An arginine sits in the middle of this site, offering a binder its charged tip, its long aliphatic stem and its backbone. It belongs to the target, coiled-coil-helix-coiled-coil-helix domain-containing protein 7 from Entelegynae, and the binder is a nanobody of 125 residues.

Target sequence: MTTNFHQISNSEKFDEAKAQFKERVIRLNPCHKERDLSLNCLDEYYYARDKCQPYFDNYNNCRRFWGFVTKQRRKEGIKPHLPEPEDRDKVKAQYLPRYKP

Starting nanobody: EVQLVESGGGLVQPGGSLRLSCAASRFKILSADMYWVRQAPGKGLEWVSEIEPFDGTTKYPDSVKGRFTISRDNAKNTLYLQMNSLRPEDTAVYYCAASNIDYGDDVEDGEFDYRGQGTLVTVSS

The structures and the effects of all edits come from computation and interface scoring, with nothing measured by experiment. Numbering runs sequentially along each chain rather than by an antibody scheme.

That arginine is target R63, on a mostly helical surface. In the starting model, D33 of CDR1 forms a salt bridge with it, P53 of CDR2 rests against it, and D102 of CDR3 hydrogen-bonds to it, backbone to backbone. Binder F54 lies among target L39, L42, F56 and Y59, while CDR3 reaches target K71 and R74. Each mutant is made from the best design so far, the reference, and compared with it.

S31L, in CDR1, scores level with the starting design. The serine lies against target R35 and makes a backbone hydrogen bond with target Y59; leucine gives up both and meets target L39. The trade appears to be even, and serine stays.

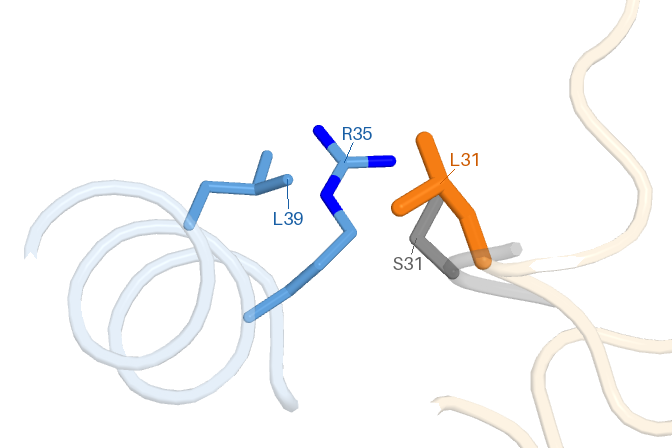
S31L beside target R35 and L39, with the old side chain in gray, the new one in orange and target residues in blue. Here and below, any dashes link polar atoms that lie close in one sampled model; the text counts only contacts that most of the models share.

Y114L, at the end of CDR3, leaves the score essentially unchanged. The tyrosine only grazes target L28 and the leucine finds no lasting partner, so in this reference there seems to be little contact to lose. The edit is not kept.

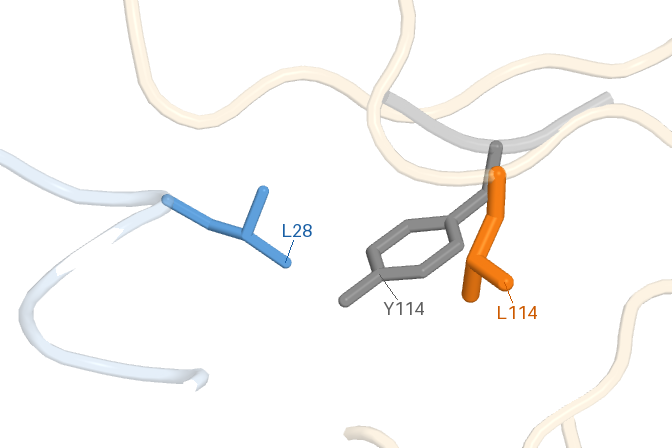
Y114L shown with target L28.

The CDR3 mutant I101D is far inferior by the score. Isoleucine nestles against target P30, W66 and T70, and with aspartate the nanobody cannot be placed reliably on the target. The likely cause is the cost of stripping water from a carboxylate against a largely nonpolar patch.

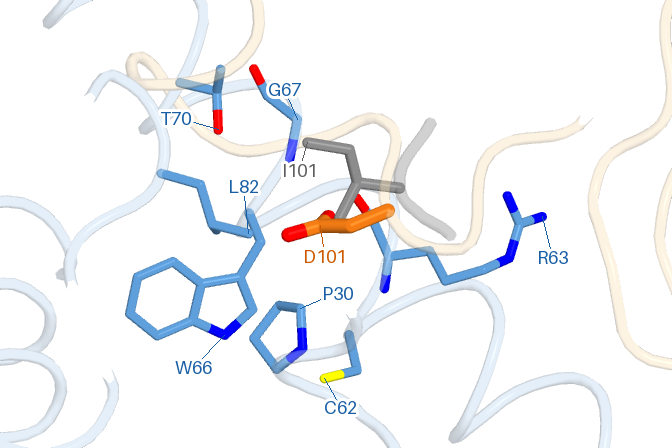
I101D laid onto the reference pose, among target P30, W66, T70 and L82.

With S31W, the design is inferior by the score. Tryptophan keeps the contact with target R35 and adds target L39, but the backbone hydrogen bond with target Y59 is gone. The indole may be more bulk than this spot comfortably takes.

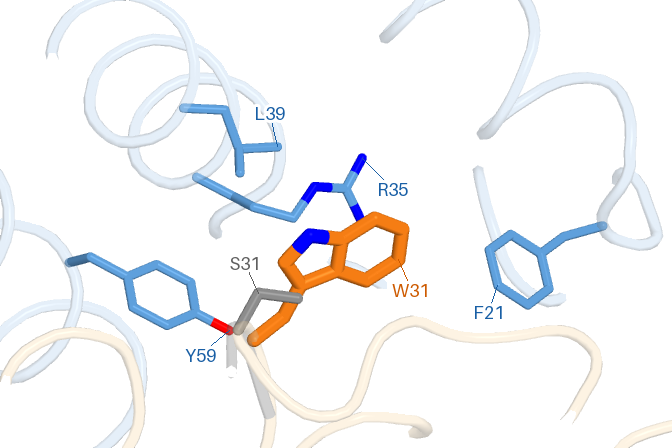
S31W with target F21, R35, L39 and Y59.

N100Y, in CDR3, is superior by the score and becomes the reference. Asparagine meets only target N29, whereas tyrosine spreads over both L28 and N29. The broad ring plausibly helps by covering the leucine's nonpolar surface, and the gain comes even though binder D106 loses its salt bridge with target R74.

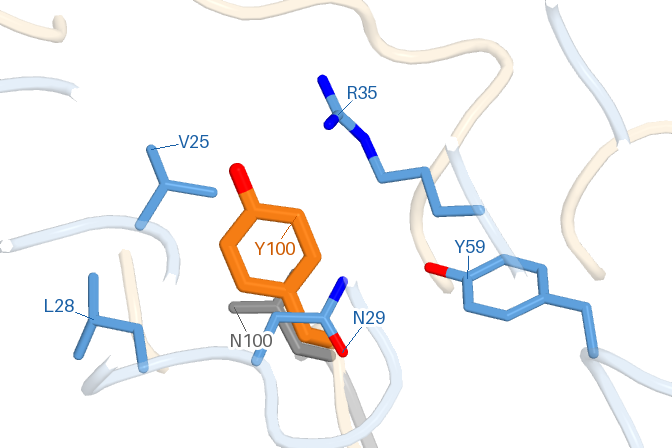
N100Y with target V25, L28, N29, R35 and Y59.

The double mutant I101V/Y103N ties with the new reference and is not carried forward. In CDR3, I101 now sits on target P30 and L82, and valine sits on P30 and W66. Asparagine gives up the hold of Y103 on target T70 and K71, and a salt bridge from binder E108 to target R74 also goes. This suggests that a smaller hydrophobe can serve at 101 and that the ring at 103 is dispensable, although the edits could offset each other.

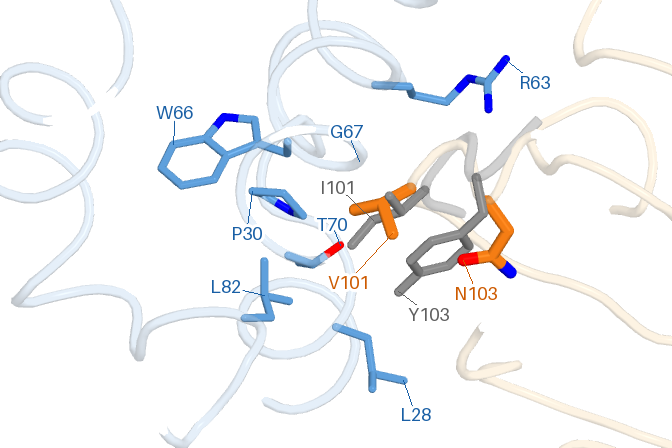
I101V/Y103N with target P30, W66, T70 and L82.

Y100T proves inferior by a wide margin. Threonine still touches target N29, but replaces the ring's packing on target L28 with a hydrogen bond to that residue's backbone. Binder D106 and E108 also lose their salt bridges with target K71 and R74. A short polar side chain apparently cannot stand in for the ring.

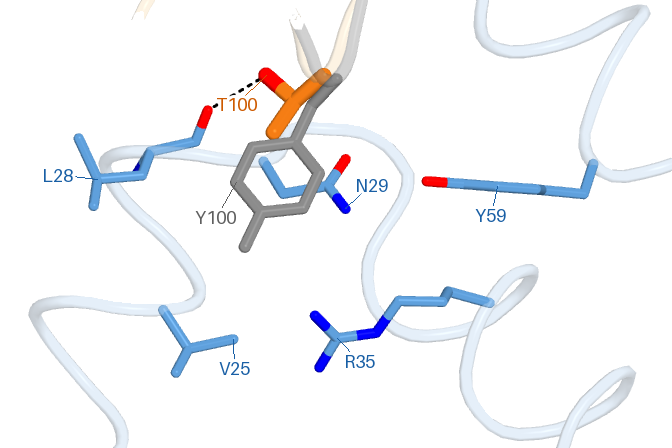
Y100T near target L28, N29 and R35.

In CDR2, P53H is strongly inferior by the score. Proline lies against target Y59 and R63; histidine keeps both contacts and adds hydrogen bonds to target N60 and R63. Its neighbours pay, however: binder E52 loses its salt bridge with target R64, and binder D55 its hydrogen bond to target Q53. Making room for the larger ring probably displaces the loop.

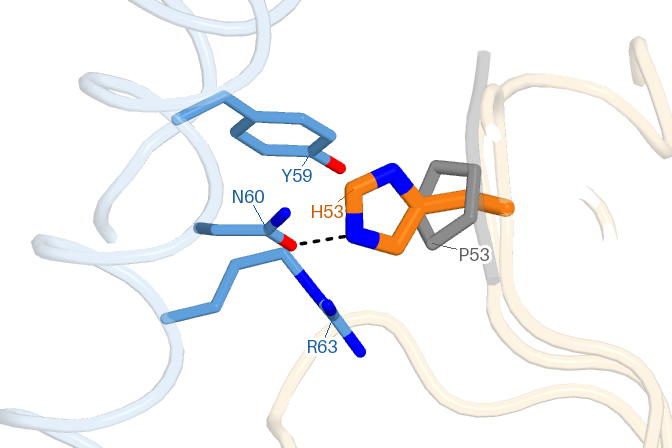
P53H with target Y59, N60 and R63.

The score puts Y100L far below the reference. Leucine touches target L28 and N29 just as tyrosine does, so the local contacts do not explain the drop, though the bridge from binder E108 to target R74 disappears. The position may need the ring's flat shape or its hydroxyl as well as nonpolar surface.

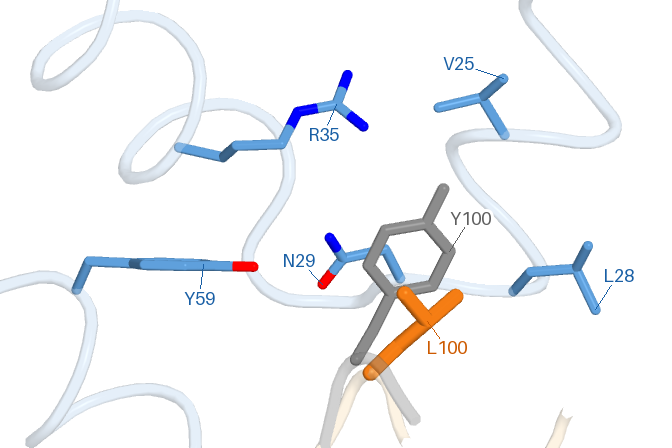
Y100L beside target V25, L28 and N29.

Y114L, now made with Y100 in place, is greatly inferior by the score. A glancing contact with target L28 becomes an equally faint one with target R24, and binder E108 lets go of target R74. These small changes hardly account for so large a loss. Since the same edit is neutral in the starting design, Y114 may matter only once Y100 also lies on target L28.

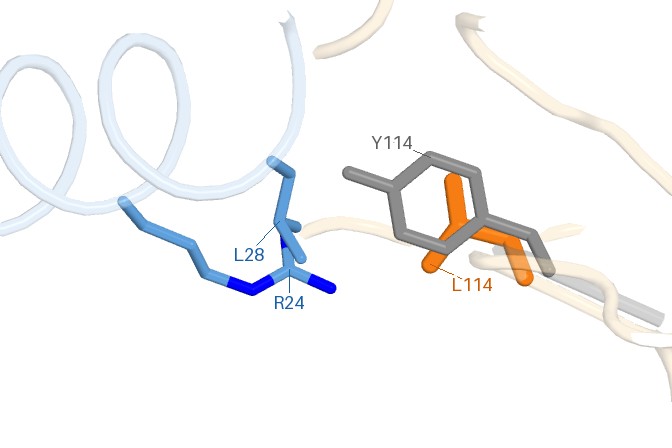
Y114L with target R24 and L28.

E111D, in CDR3, is superior by the score, and the reference now carries N100Y/E111D. Both acids form a salt bridge with target R74, so the contacts offer no clear reason. Aspartate is one methylene shorter and may hold the same charge pair with less flexibility to give up.

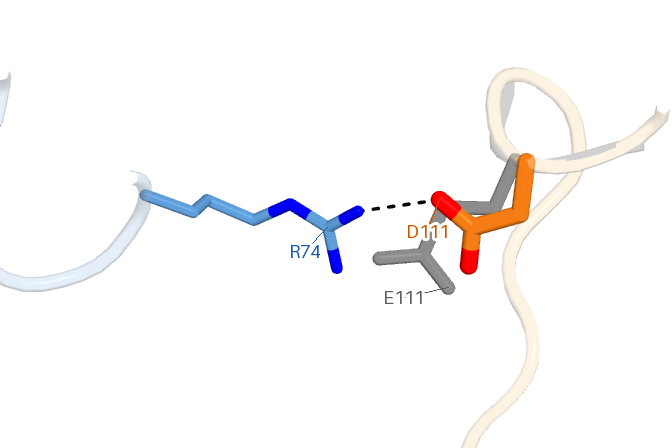
E111D facing target R74.

F54I/D113W, which edits CDR2 and CDR3 together, comes out far inferior. Phenylalanine spans target S38, L39, L42, F56 and Y59, while isoleucine reaches only F56 and Y59. Tryptophan at 113 keeps the aspartate's contact with target L28 and adds a backbone hydrogen bond with target R24. An underfilled pocket around binder position 54 is the natural suspect, but neither edit is tested alone.

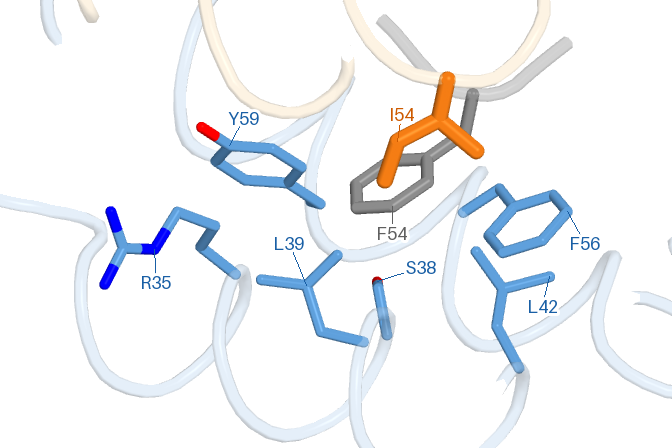
F54I among target S38, L39, L42, F56 and Y59.

For S31L/D111E, the result is much inferior by the score. Leucine keeps the serine's contacts and adds target L39, and glutamate still pairs with target R74. Elsewhere CDR3 loosens: Y100 loses a backbone hydrogen bond with target R63, I101 leaves target L82, and D106 loses its bridge with target K71. Undoing E111D probably contributes, though the share of each edit is unknown.

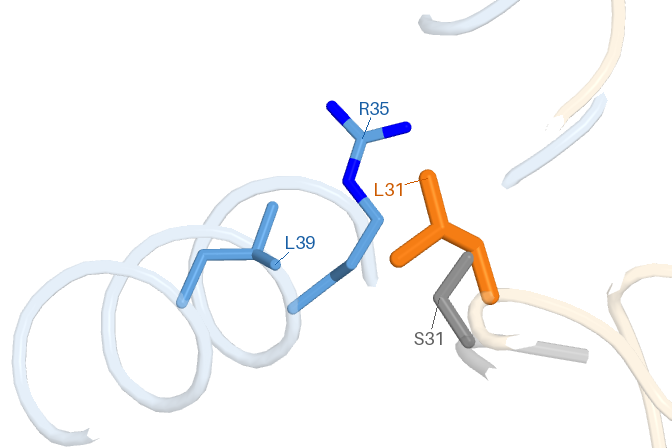
S31L next to target R35 and L39.

Y100L, made on the reference that carries D111, is again far inferior by the score. Leucine stays on target L28 and N29, but the backbone hydrogen bond with target R63 is lost, and binder D113 and Y114 both come off target L28. The tyrosine may therefore help to seat other parts of CDR3.

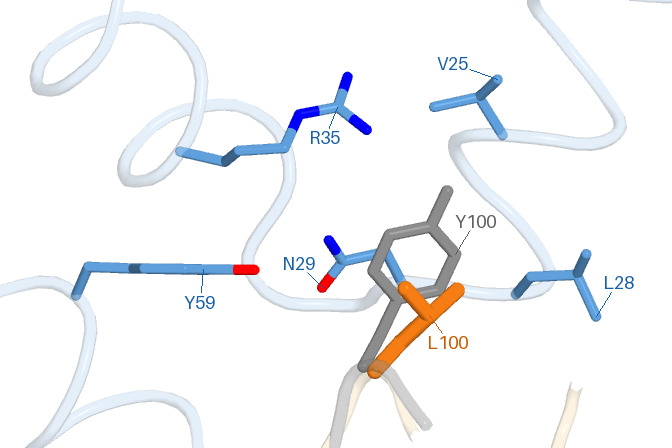
Y100L with target L28, N29, R35 and Y59.

S31W on this reference is inferior, as it is on the starting design. This time tryptophan keeps the backbone bond with target Y59 while touching target R35 and L39, so losing that bond cannot be the common cause. Binder Y100 loses its bond with target R63 and binder D113 leaves target L28, which fits a bulky side chain nudging the pose.

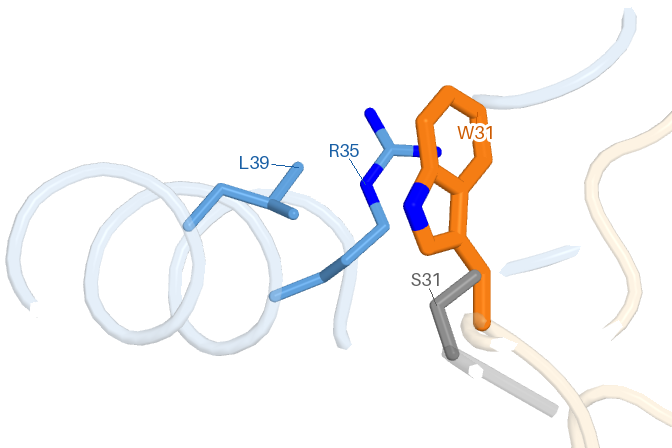
S31W beside target R35 and L39.

P53G/D102Y is superior by the score, and both edits are carried forward. Where proline leans on target Y59 and R63, glycine only brushes N60 and R63. Tyrosine at 102 gives up the aspartate's salt bridge with target R64, but keeps the backbone pairing with R63 and lies against both arginines, which are good partners for an aromatic ring. CDR2 also picks up target R49, through a backbone hydrogen bond from F54 and a salt bridge from D55. Glycine may let that loop settle, but the gain belongs to the pair.

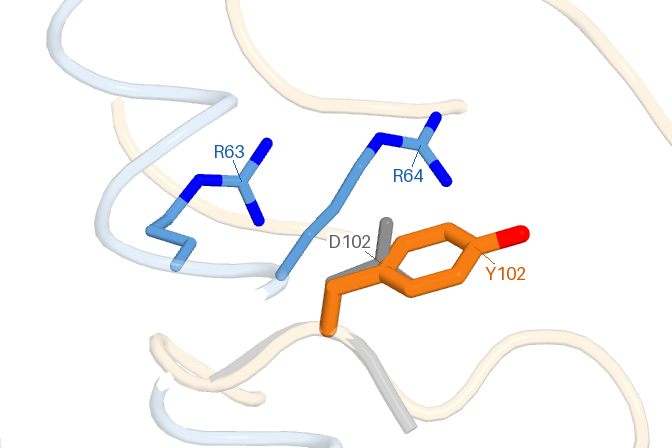
D102Y with target R63 and R64.

Y100R is inferior by the score, and heavily so. In this reference the tyrosine covers target L28 and N29, hydrogen-bonds to target R35 and keeps its backbone bond with target R63. With arginine, no dependable binding mode emerges, perhaps because it brings positive charge close to those target arginines while removing the ring.

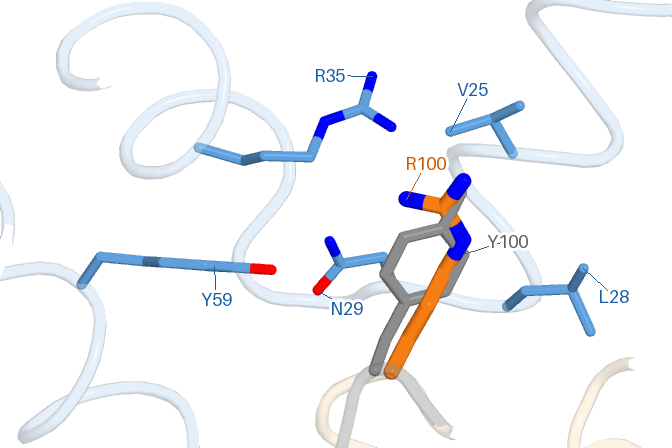
Y100R laid onto the reference pose, near target L28, N29, R35 and Y59.

The best design overall is P53G/N100Y/D102Y/E111D. It is far superior to the start by the score, and its interface is predicted with confidence.

Final sequence: EVQLVESGGGLVQPGGSLRLSCAASRFKILSADMYWVRQAPGKGLEWVSEIEGFDGTTKYPDSVKGRFTISRDNAKNTLYLQMNSLRPEDTAVYYCAASYIYYGDDVEDGDFDYRGQGTLVTVSS

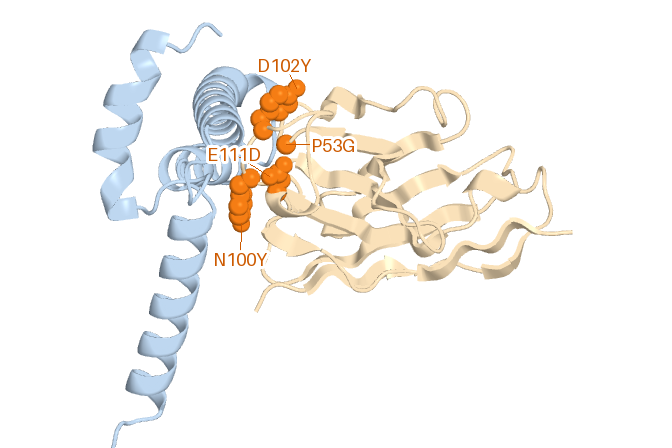
The whole final complex, with the target in pale blue, the binder in pale orange and the side chains that differ from the start as orange spheres.

For this target, the predictions favor aromatic and nonpolar anchors flanked by acids. The clearest preference is tyrosine at binder position 100, covering target L28 and N29 and hydrogen-bonding to target R35. Position 101 needs a branched hydrophobe for target P30, W66 and L82, with valine apparently tolerated in place of isoleucine. Binder F54 fills the pocket lined by target L39, L42, F56 and Y59, although the evidence for keeping it comes from a double mutant. Glycine at 53 and tyrosine at 102 are favored together around target R63 and R64, and binder Y114 is worth keeping once Y100 is present.

Around these anchors, the modelled binder answers the target's basic residues with acids: D33 for target R63, E52 for target R64, D55 for target R49, D106 for target K71, and E108 and D111 for target R74, with aspartate preferred to glutamate at 111. The predictions argue against aspartate at binder position 101, against asparagine, threonine, leucine or arginine at 100, and against tryptophan at 31 or histidine at 53, even though those larger side chains add contacts of their own.